Nanobody substitutions against an ABM domain-containing protein

The target is an ABM domain-containing protein from Alphaproteobacteria: MIRVTGEFRLPAESLGAATEPMARVIAASRVEPGCLGYAYAQDVLEPGLFRVMESWTDRAALDAHFTRPHMKRWQEERAALGLTGRTVSAHVVGASEVL

The starting nanobody, numbered sequentially like the target: EVQLVESGGGLVQPGGSLRLSCAASGRTSSIYLMAWFRQAPGQEREFVAGILLGTGQKLYADSVRGRFTNSRDNSKNTLYLQMNSLRAEDTAVYYCAAMRMTTFGDYEPGNRSIYWGQGTLVTVSS

A model of the two together, with the target as the first chain:
Amino acid sequence: MIRVTGEFRLPAESLGAATEPMARVIAASRVEPGCLGYAYAQDVLEPGLFRVMESWTDRAALDAHFTRPHMKRWQEERAALGLTGRTVSAHVVGASEVL
Amino acid sequence: EVQLVESGGGLVQPGGSLRLSCAASGRTSSIYLMAWFRQAPGQEREFVAGILLGTGQKLYADSVRGRFTNSRDNSKNTLYLQMNSLRAEDTAVYYCAAMRMTTFGDYEPGNRSIYWGQGTLVTVSS
């Protein structure tokens, strides 16, 4: 299982306009083959800072994700919205345990 | 379980209109998003329109913005898609989807639920 974590920033003036594009890419990504979870969340202490959380069945599913039309569209949209500071990492993770 | 039944598809000329309906039944209380997707032959299933049930915010793909309007009738638990100014590229099977997630749904493979209808065919042809 592949876990993706990361962050990015959006300018305060872009937050209203960004909600629909983010909701669209999240909804489309969640139905992809091998997507186990996909979310962006705003940090409660830093307006405009978003945390990225994704889960994928394998690396092939994650690699295919970057070629999806909705991801190519999001890449254009986020550039126009002034997104900065994007850093994401993929982690190979073992079995999950409910706590 | 959530059951979704689409209706309203058919053959229409370019420039025409259709209204799709999606009736939802079963355990609907935890659904946060109802949406329309479509799939043309040889293409991947693509997002068309959606409604976030918590806020009522409407979402549209750029290809349909200004032409399609989605809405929800809470009393009938029904999602609608009004499709105007239809074009040949809108030809597809249209699927209704409902998404249900727990607080940690994205971390747990068994906690995310996506329910699909059987689809309704829309053909735009002269």

All structures and binding changes here are computed predictions, not laboratory measurements.

1. Q: After R112→W in CDR3, does the binder hold the target more or less avidly?

A: Less avidly, the prediction suggests. The binder's R112 hydrogen-bonds to the backbone of target R30 and C35, whereas the tryptophan variant cannot be placed reliably. Arginine's long reach and multiple donors probably suit these backbone groups better than a rigid ring does. The starting design remains the incumbent.

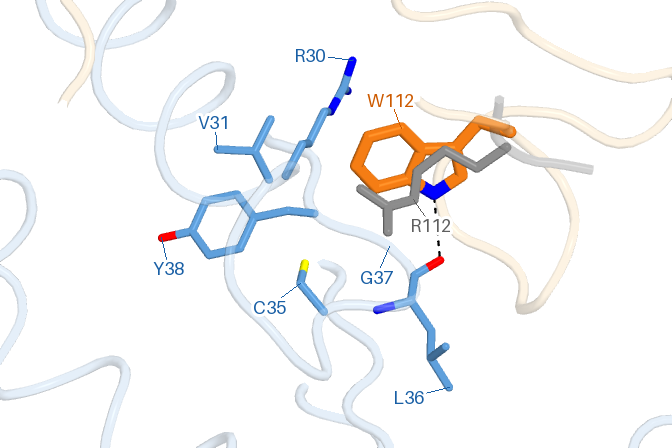
R112→W near target R30, C35 and L36, with the old side chain gray, the new one orange and target residues blue. These views use one predicted model apiece and draw its polar contacts as dashes; the text goes by what most predictions agree on, which may be fewer bonds.

2. Q: If Y107→T and I114→T were made in CDR3, would binding suffer?

A: No, it is predicted to improve. Binder position 107 trades a glancing contact with target R3 for equally light ones with M1 and S96, while 114 stays against target V31. Elsewhere, the binder's P109 leaves target L36, and its F104 settles onto target G37, Y38 and M53. Seating that aromatic ring may explain the gain, though neither substitution can be credited alone. Both enter the new incumbent.

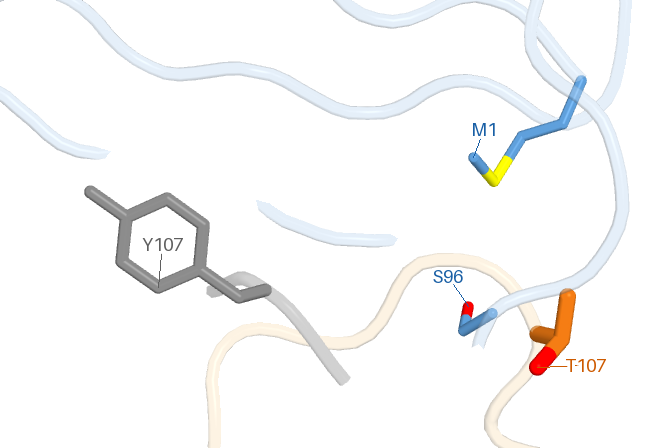
Y107→T beside target M1 and S96, with the old binder laid onto the new pose.

3. Q: True or false: L59→M in CDR2 with F104→L in CDR3 would boost affinity.

A: False; predicted affinity drops sharply. The binder's M59 keeps leucine's contacts with target E20 and A23 and adds R24. Its L104, however, has no lasting contact, where phenylalanine lay across target R3, G37, Y38 and M53 through S55. Losing that broad ring is a plausible cause, but methionine may share the blame. The incumbent stands.

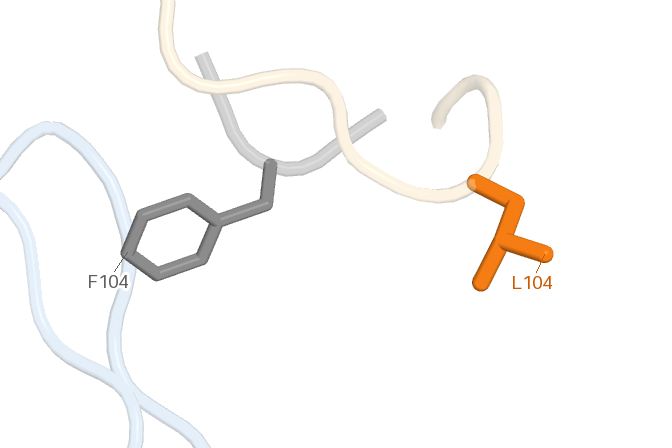
F104→L, with the old binder laid onto the new pose and no target residue close enough to draw.

4. Q: Is L59→F in CDR2, together with T107→L in CDR3, harmful or helpful to the complex?

A: Very harmful, as modelled. The binder's F59 spreads along the target helix from E20 and A23 to R24 and A27. Its L107 rests on target L36 instead of brushing M1 and S96, and framework E44 loses contact with target R68. Both new side chains touch more, so the contacts offer no clear explanation. Neither substitution is kept.

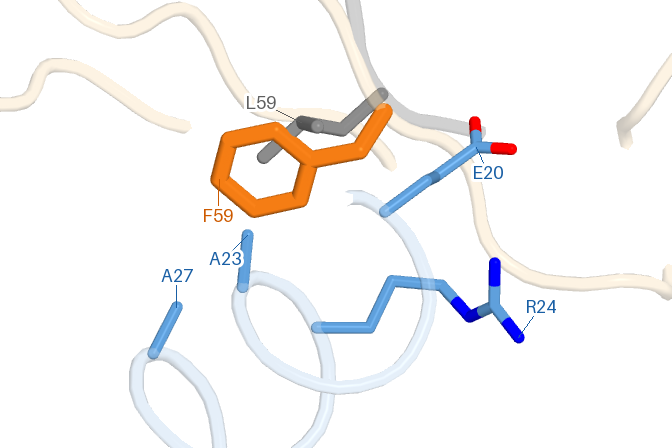
L59→F beside target E20, A23, R24 and A27.

5. Q: If we make L59→H in CDR2 on its own, do we lose affinity?

A: Yes, predicted affinity falls steeply. The binder's leucine lies against target A23 and E20, whose side chain has a nonpolar stem. With histidine, no dependable binding arrangement emerges. A flat, polar ring seems a poor replacement on this patch, and the incumbent keeps L59.

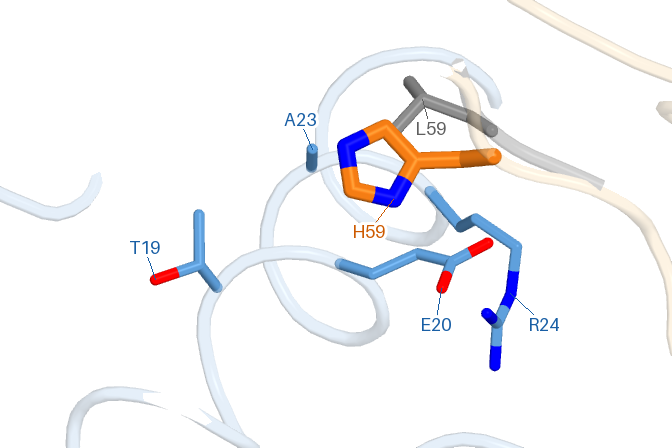
L59→H near target T19, E20, A23 and R24, with the variant laid onto the earlier design's pose.

6. Q: After L59→R in CDR2, does the binder grip the target more or less avidly?

A: Far less avidly, by prediction. Leucine's fit against target E20 and A23 gives way to an uncertain placement of the whole binder. Arginine could in principle pair with E20, but target R24 is close, and the binder's R65 already forms that salt bridge in the starting design. The site probably favors a compact nonpolar group over another charge. L59 stays.

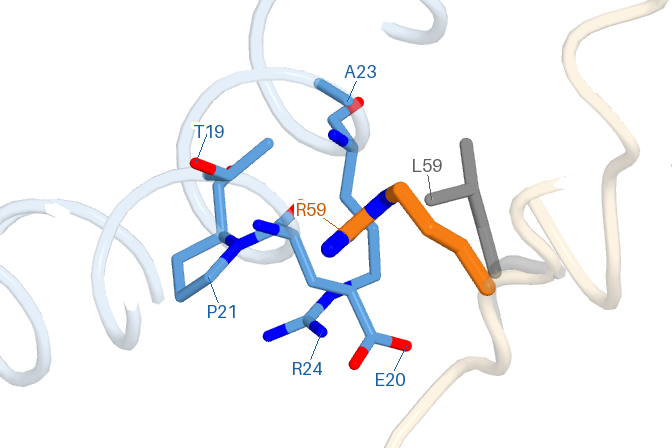
L59→R near target E20, A23 and R24, with the variant laid onto the earlier design's pose.

7. Q: If L33→S in CDR1 and L59→I in CDR2 were made, would binding suffer?

A: Yes, it is expected to suffer badly. In the incumbent, L33 grazes target A27 and L59 meets target E20 and A23; the variant has no trustworthy docked position. Serine removes nonpolar bulk, and isoleucine moves a branch nearer the backbone. Either could disturb the fit along this helix, and both are dropped.

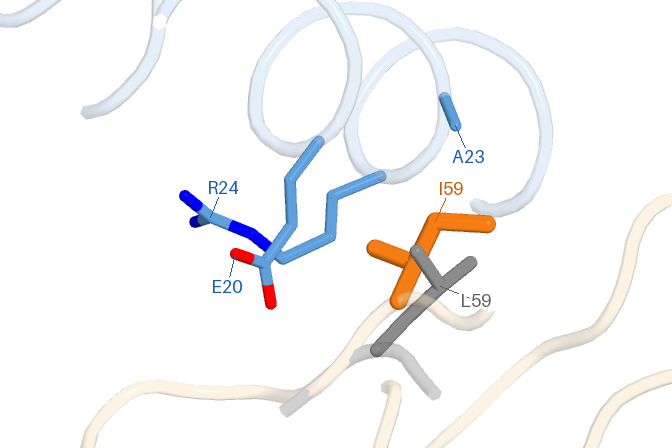
L59→I beside target E20, A23 and R24.

8. Q: True or false: T114→V in CDR3 would raise the binder's affinity.

A: False; computed affinity goes down. Valine is about threonine's size, with a methyl in place of the hydroxyl, and either one contacts target V31. The binder's Y32 also gains packing against target R30. A more hydrophobic partner for V31 sounds sensible, and these contacts do not account for the decline. The incumbent keeps T114.

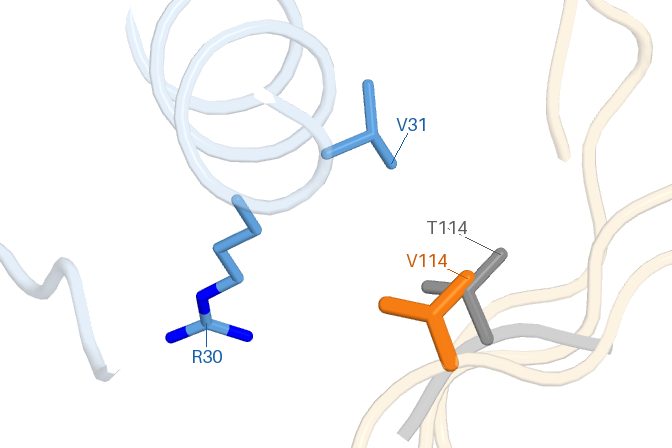
T114→V beside target R30 and V31.

9. Q: Is L59→V in CDR2, paired with N111→L in CDR3, harmful or helpful?

A: Severely harmful in the prediction. The binder's L59 sits against target E20 and A23, and its N111 skims target L36. Once both change, the complex cannot be modelled with confidence. Valine may be too short to fill leucine's place, though the effect of L111 cannot be separated out. The incumbent is unchanged.

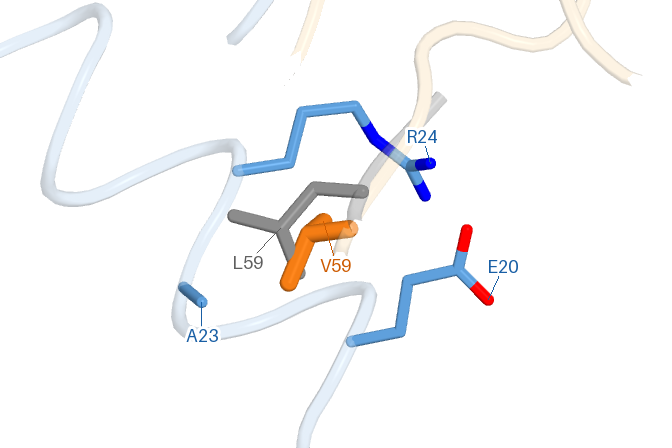
L59→V beside target E20, A23 and R24.

10. Q: If we make D106→A in CDR3, do we lose affinity?

A: Yes, modelled affinity falls. The binder's D106 touches target M1, forms a salt bridge with R3 and hydrogen-bonds to S96. Alanine holds none of these, and the binder shifts: its T114 leaves target V31 while its D62 gains packing against target R73. The carboxylate appears to help position the loop, and D106 is retained.

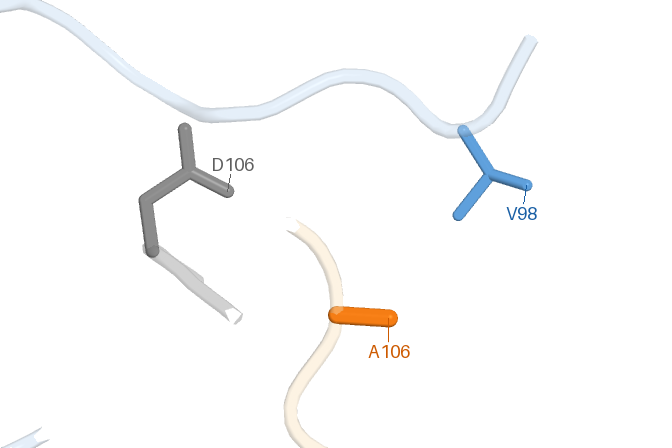
D106→A with target V98, the old binder laid onto the new pose.

11. Q: After M99→L and D106→A, both in CDR3, is the target bound more or less avidly?

A: Less avidly, according to the prediction. The binder's M99 lies against target A27 and R30, whereas the shorter leucine only brushes A27. Its A106 gives up the polar links to target R3 and S96 for faint contact with M1 and L36. Since D106→A is unfavorable alone, the cost of M99→L remains uncertain. Neither is carried forward.

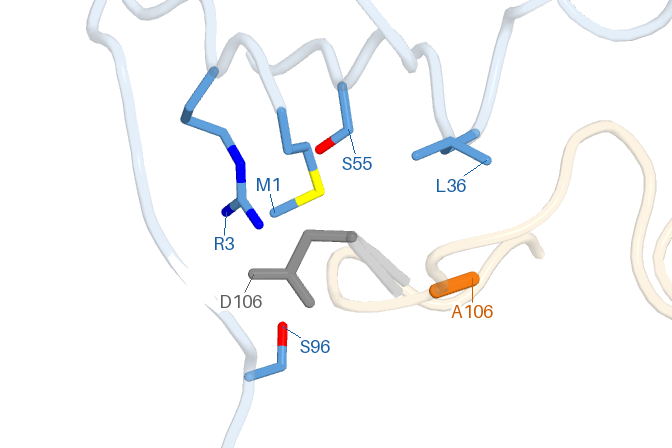
D106→A near target M1, R3, L36 and S96.

12. Q: If L59→N in CDR2 and T107→H in CDR3 were made, would binding suffer?

A: Yes, predicted binding suffers greatly. The incumbent has L59 against target E20 and A23, and T107 just reaching target M1 and S96; the variant finds no convincing position. Asparagine is near leucine's size but polar, which may spoil the packing. The bulkier H107 could contribute too, and the incumbent stays.

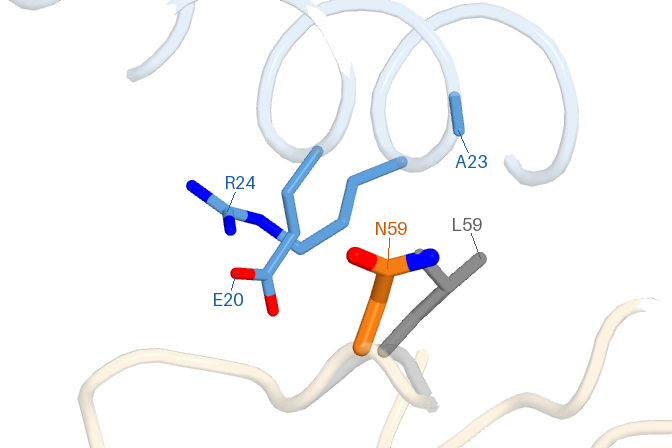
L59→N near target E20, A23 and R24, with the variant laid onto the earlier design's pose.

13. Q: True or false: Y32→R in CDR1 with F104→Y in CDR3 would strengthen binding.

A: False; expected affinity goes far down. The binder's Y32 hydrogen-bonds to target R30, while arginine makes no stable contact and may be repelled by the like charge. Its Y104 touches target R3 and M53, with a backbone hydrogen bond to R3, but loses G37, Y38, E54 and S55. Binder T114 also leaves target V31. Either substitution could be responsible, and both are discarded.

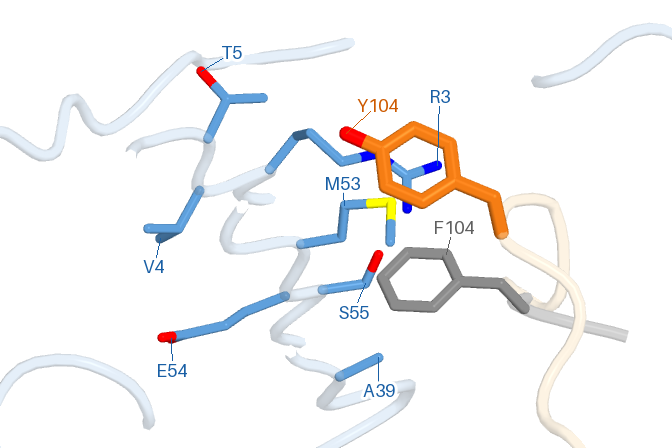
F104→Y among target R3, A39, M53, E54 and S55.

14. Q: Is Q57→L in CDR2 harmful or helpful to the complex?

A: Helpful, as computed. Glutamine and leucine alike make only light contact with target T19 and E20. Elsewhere, the binder's L33 closes onto target A27, and its E44 loses packing against target R68. A nonpolar residue may sit more comfortably at this edge of the helix, although the contacts say little about why. The variant becomes the incumbent.

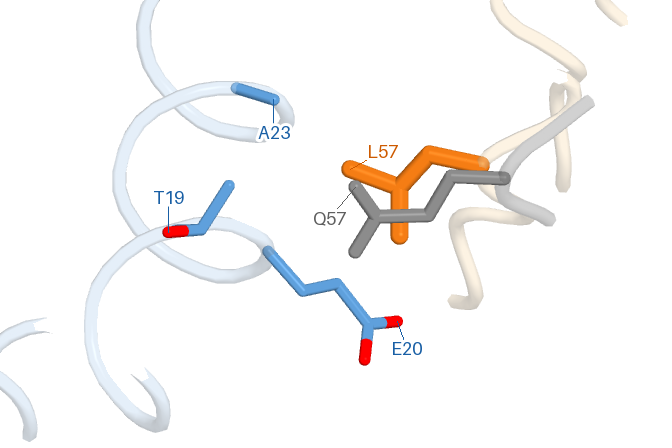
Q57→L beside target T19, E20 and A23.

15. Q: If we make D106→A and T114→I in CDR3, do we lose affinity?

A: Yes, the prediction has it falling. In this incumbent, D106 hydrogen-bonds to target S96, whereas alanine merely grazes target L36. Binder position 114 contacts target V31 with either side chain. The result fits the earlier cost of removing the aspartate and says little about isoleucine itself. The pair is not adopted.

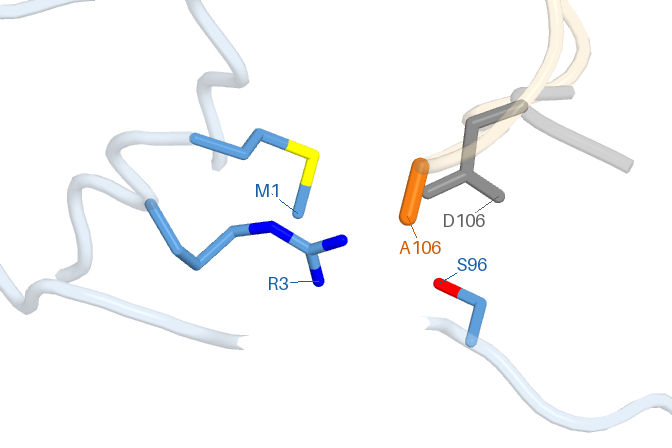
D106→A near target M1, R3 and S96.

16. Q: After L59→Y in CDR2, does the binder bind more or less avidly?

A: Much less avidly, the modelling suggests. Leucine's contacts with target E20 and A23 give way to a complex with no reliable arrangement. Tyrosine may be too bulky here, but size cannot be the whole story, because variants with smaller residues also fare poorly. The site seems to favor leucine's particular shape and nonpolar character, and L59 remains.

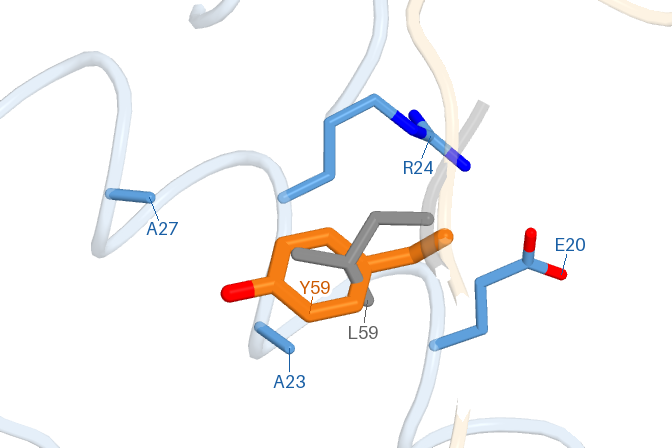
L59→Y beside target E20, A23, R24 and A27.

17. Q: If S113→G and T114→I were made in CDR3, would binding suffer?

A: No, modelled binding improves. Neither serine nor glycine at binder position 113 has a persistent target contact, and I114 meets target V31 as threonine did. The neighboring binder residue R112 gains a hydrogen bond to the backbone of target C35. Glycine's flexibility may help R112 settle, or isoleucine may cover V31 better; their effects are not separated. Both go into the new incumbent.

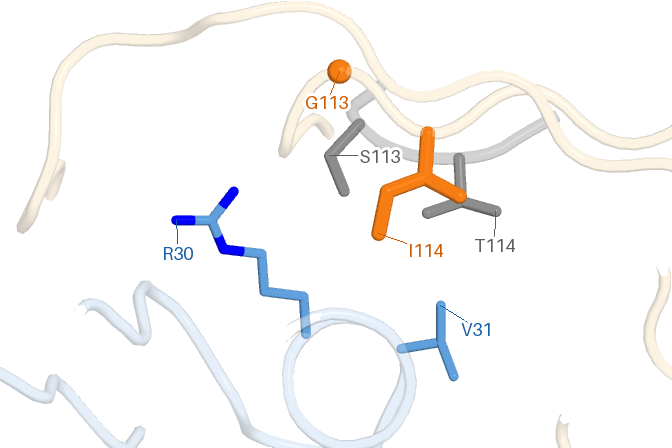
T114→I and S113→G near target R30 and V31.

18. Q: True or false: L33→F in CDR1 would boost affinity for the target.

A: False; predicted affinity plunges. The binder's F33 presses against target A27, which leucine only skims, and its L59 picks up target R24. However, binder F47 and M99 both lose A27, and binder R112 loses its hydrogen bond to the backbone of target R30. The larger ring probably wins its contact by crowding out others. The incumbent keeps L33.

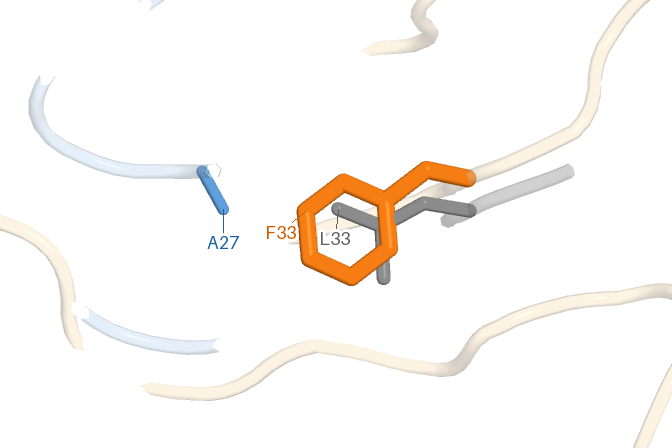
L33→F beside target A27.

19. Q: Is L57→N in CDR2, combined with T107→Y in CDR3, harmful or helpful?

A: Strongly harmful, by prediction. The binder's L57 now rests on target T19, which asparagine hardly reaches. Its Y107 leans on target L36 in place of threonine's light contacts with M1 and S96. This restores a polar residue at 57 and bulk at 107, undoing the character of earlier gains, though the blame cannot be divided. The incumbent stands.

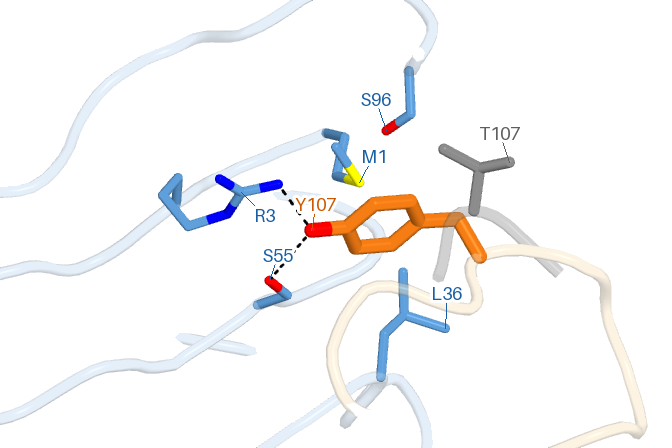
T107→Y near target M1, R3, L36 and S96.

The best design overall is variant 17, predicted to bind far better than the start. It carries Q57→L, Y107→T and S113→G, with position 114 back at its original isoleucine: EVQLVESGGGLVQPGGSLRLSCAASGRTSSIYLMAWFRQAPGQEREFVAGILLGTGLKLYADSVRGRFTNSRDNSKNTLYLQMNSLRAEDTAVYYCAAMRMTTFGDTEPGNRGIYWGQGTLVTVSS

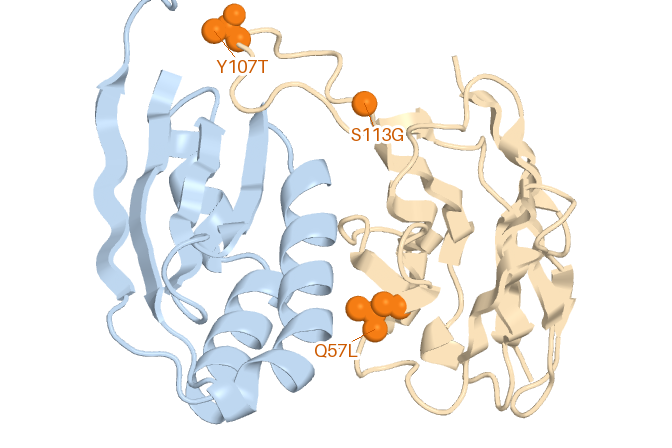
The final complex, with the target pale blue, the binder pale orange and side chains that differ from the start as orange spheres.

Along the target helix from T19 to V31, the predictions favor closely fitted, mostly nonpolar side chains. Binder L59, against target E20 and A23, looks especially demanding: every variant replacing it fares far worse, though only histidine, arginine and tyrosine are tested alone. Leucine is also preferred at 57, beside target T19. Binder F47 and M99 cover target A27, while F37, I114 and W116 gather around target V31.

On the target's strands, the predictions favor phenylalanine at binder position 104, over G37, Y38, M53 and E54, and a small threonine at 107, although the evidence for both comes from paired substitutions. Aspartate is preferred to alanine at 106, even though its polar contacts are not evident in the final model.

Polar links complete the modelled interface. Binder R112 hydrogen-bonds to the backbone of target R30 and C35, and binder Y32 to R30. Binder Y60 makes backbone hydrogen bonds with target E20 and R24, as does binder G105 with target R3. The binder's E44, D62 and R65 form salt bridges with target R68, R73 and E20 respectively, but are never varied.

The predictions argue against replacing L59, removing the carboxylate at 106, or putting phenylalanine at 33 or tryptophan at 112. They also caution against adding bulk simply to touch more of the target, since a new contact can come at the cost of its neighbors.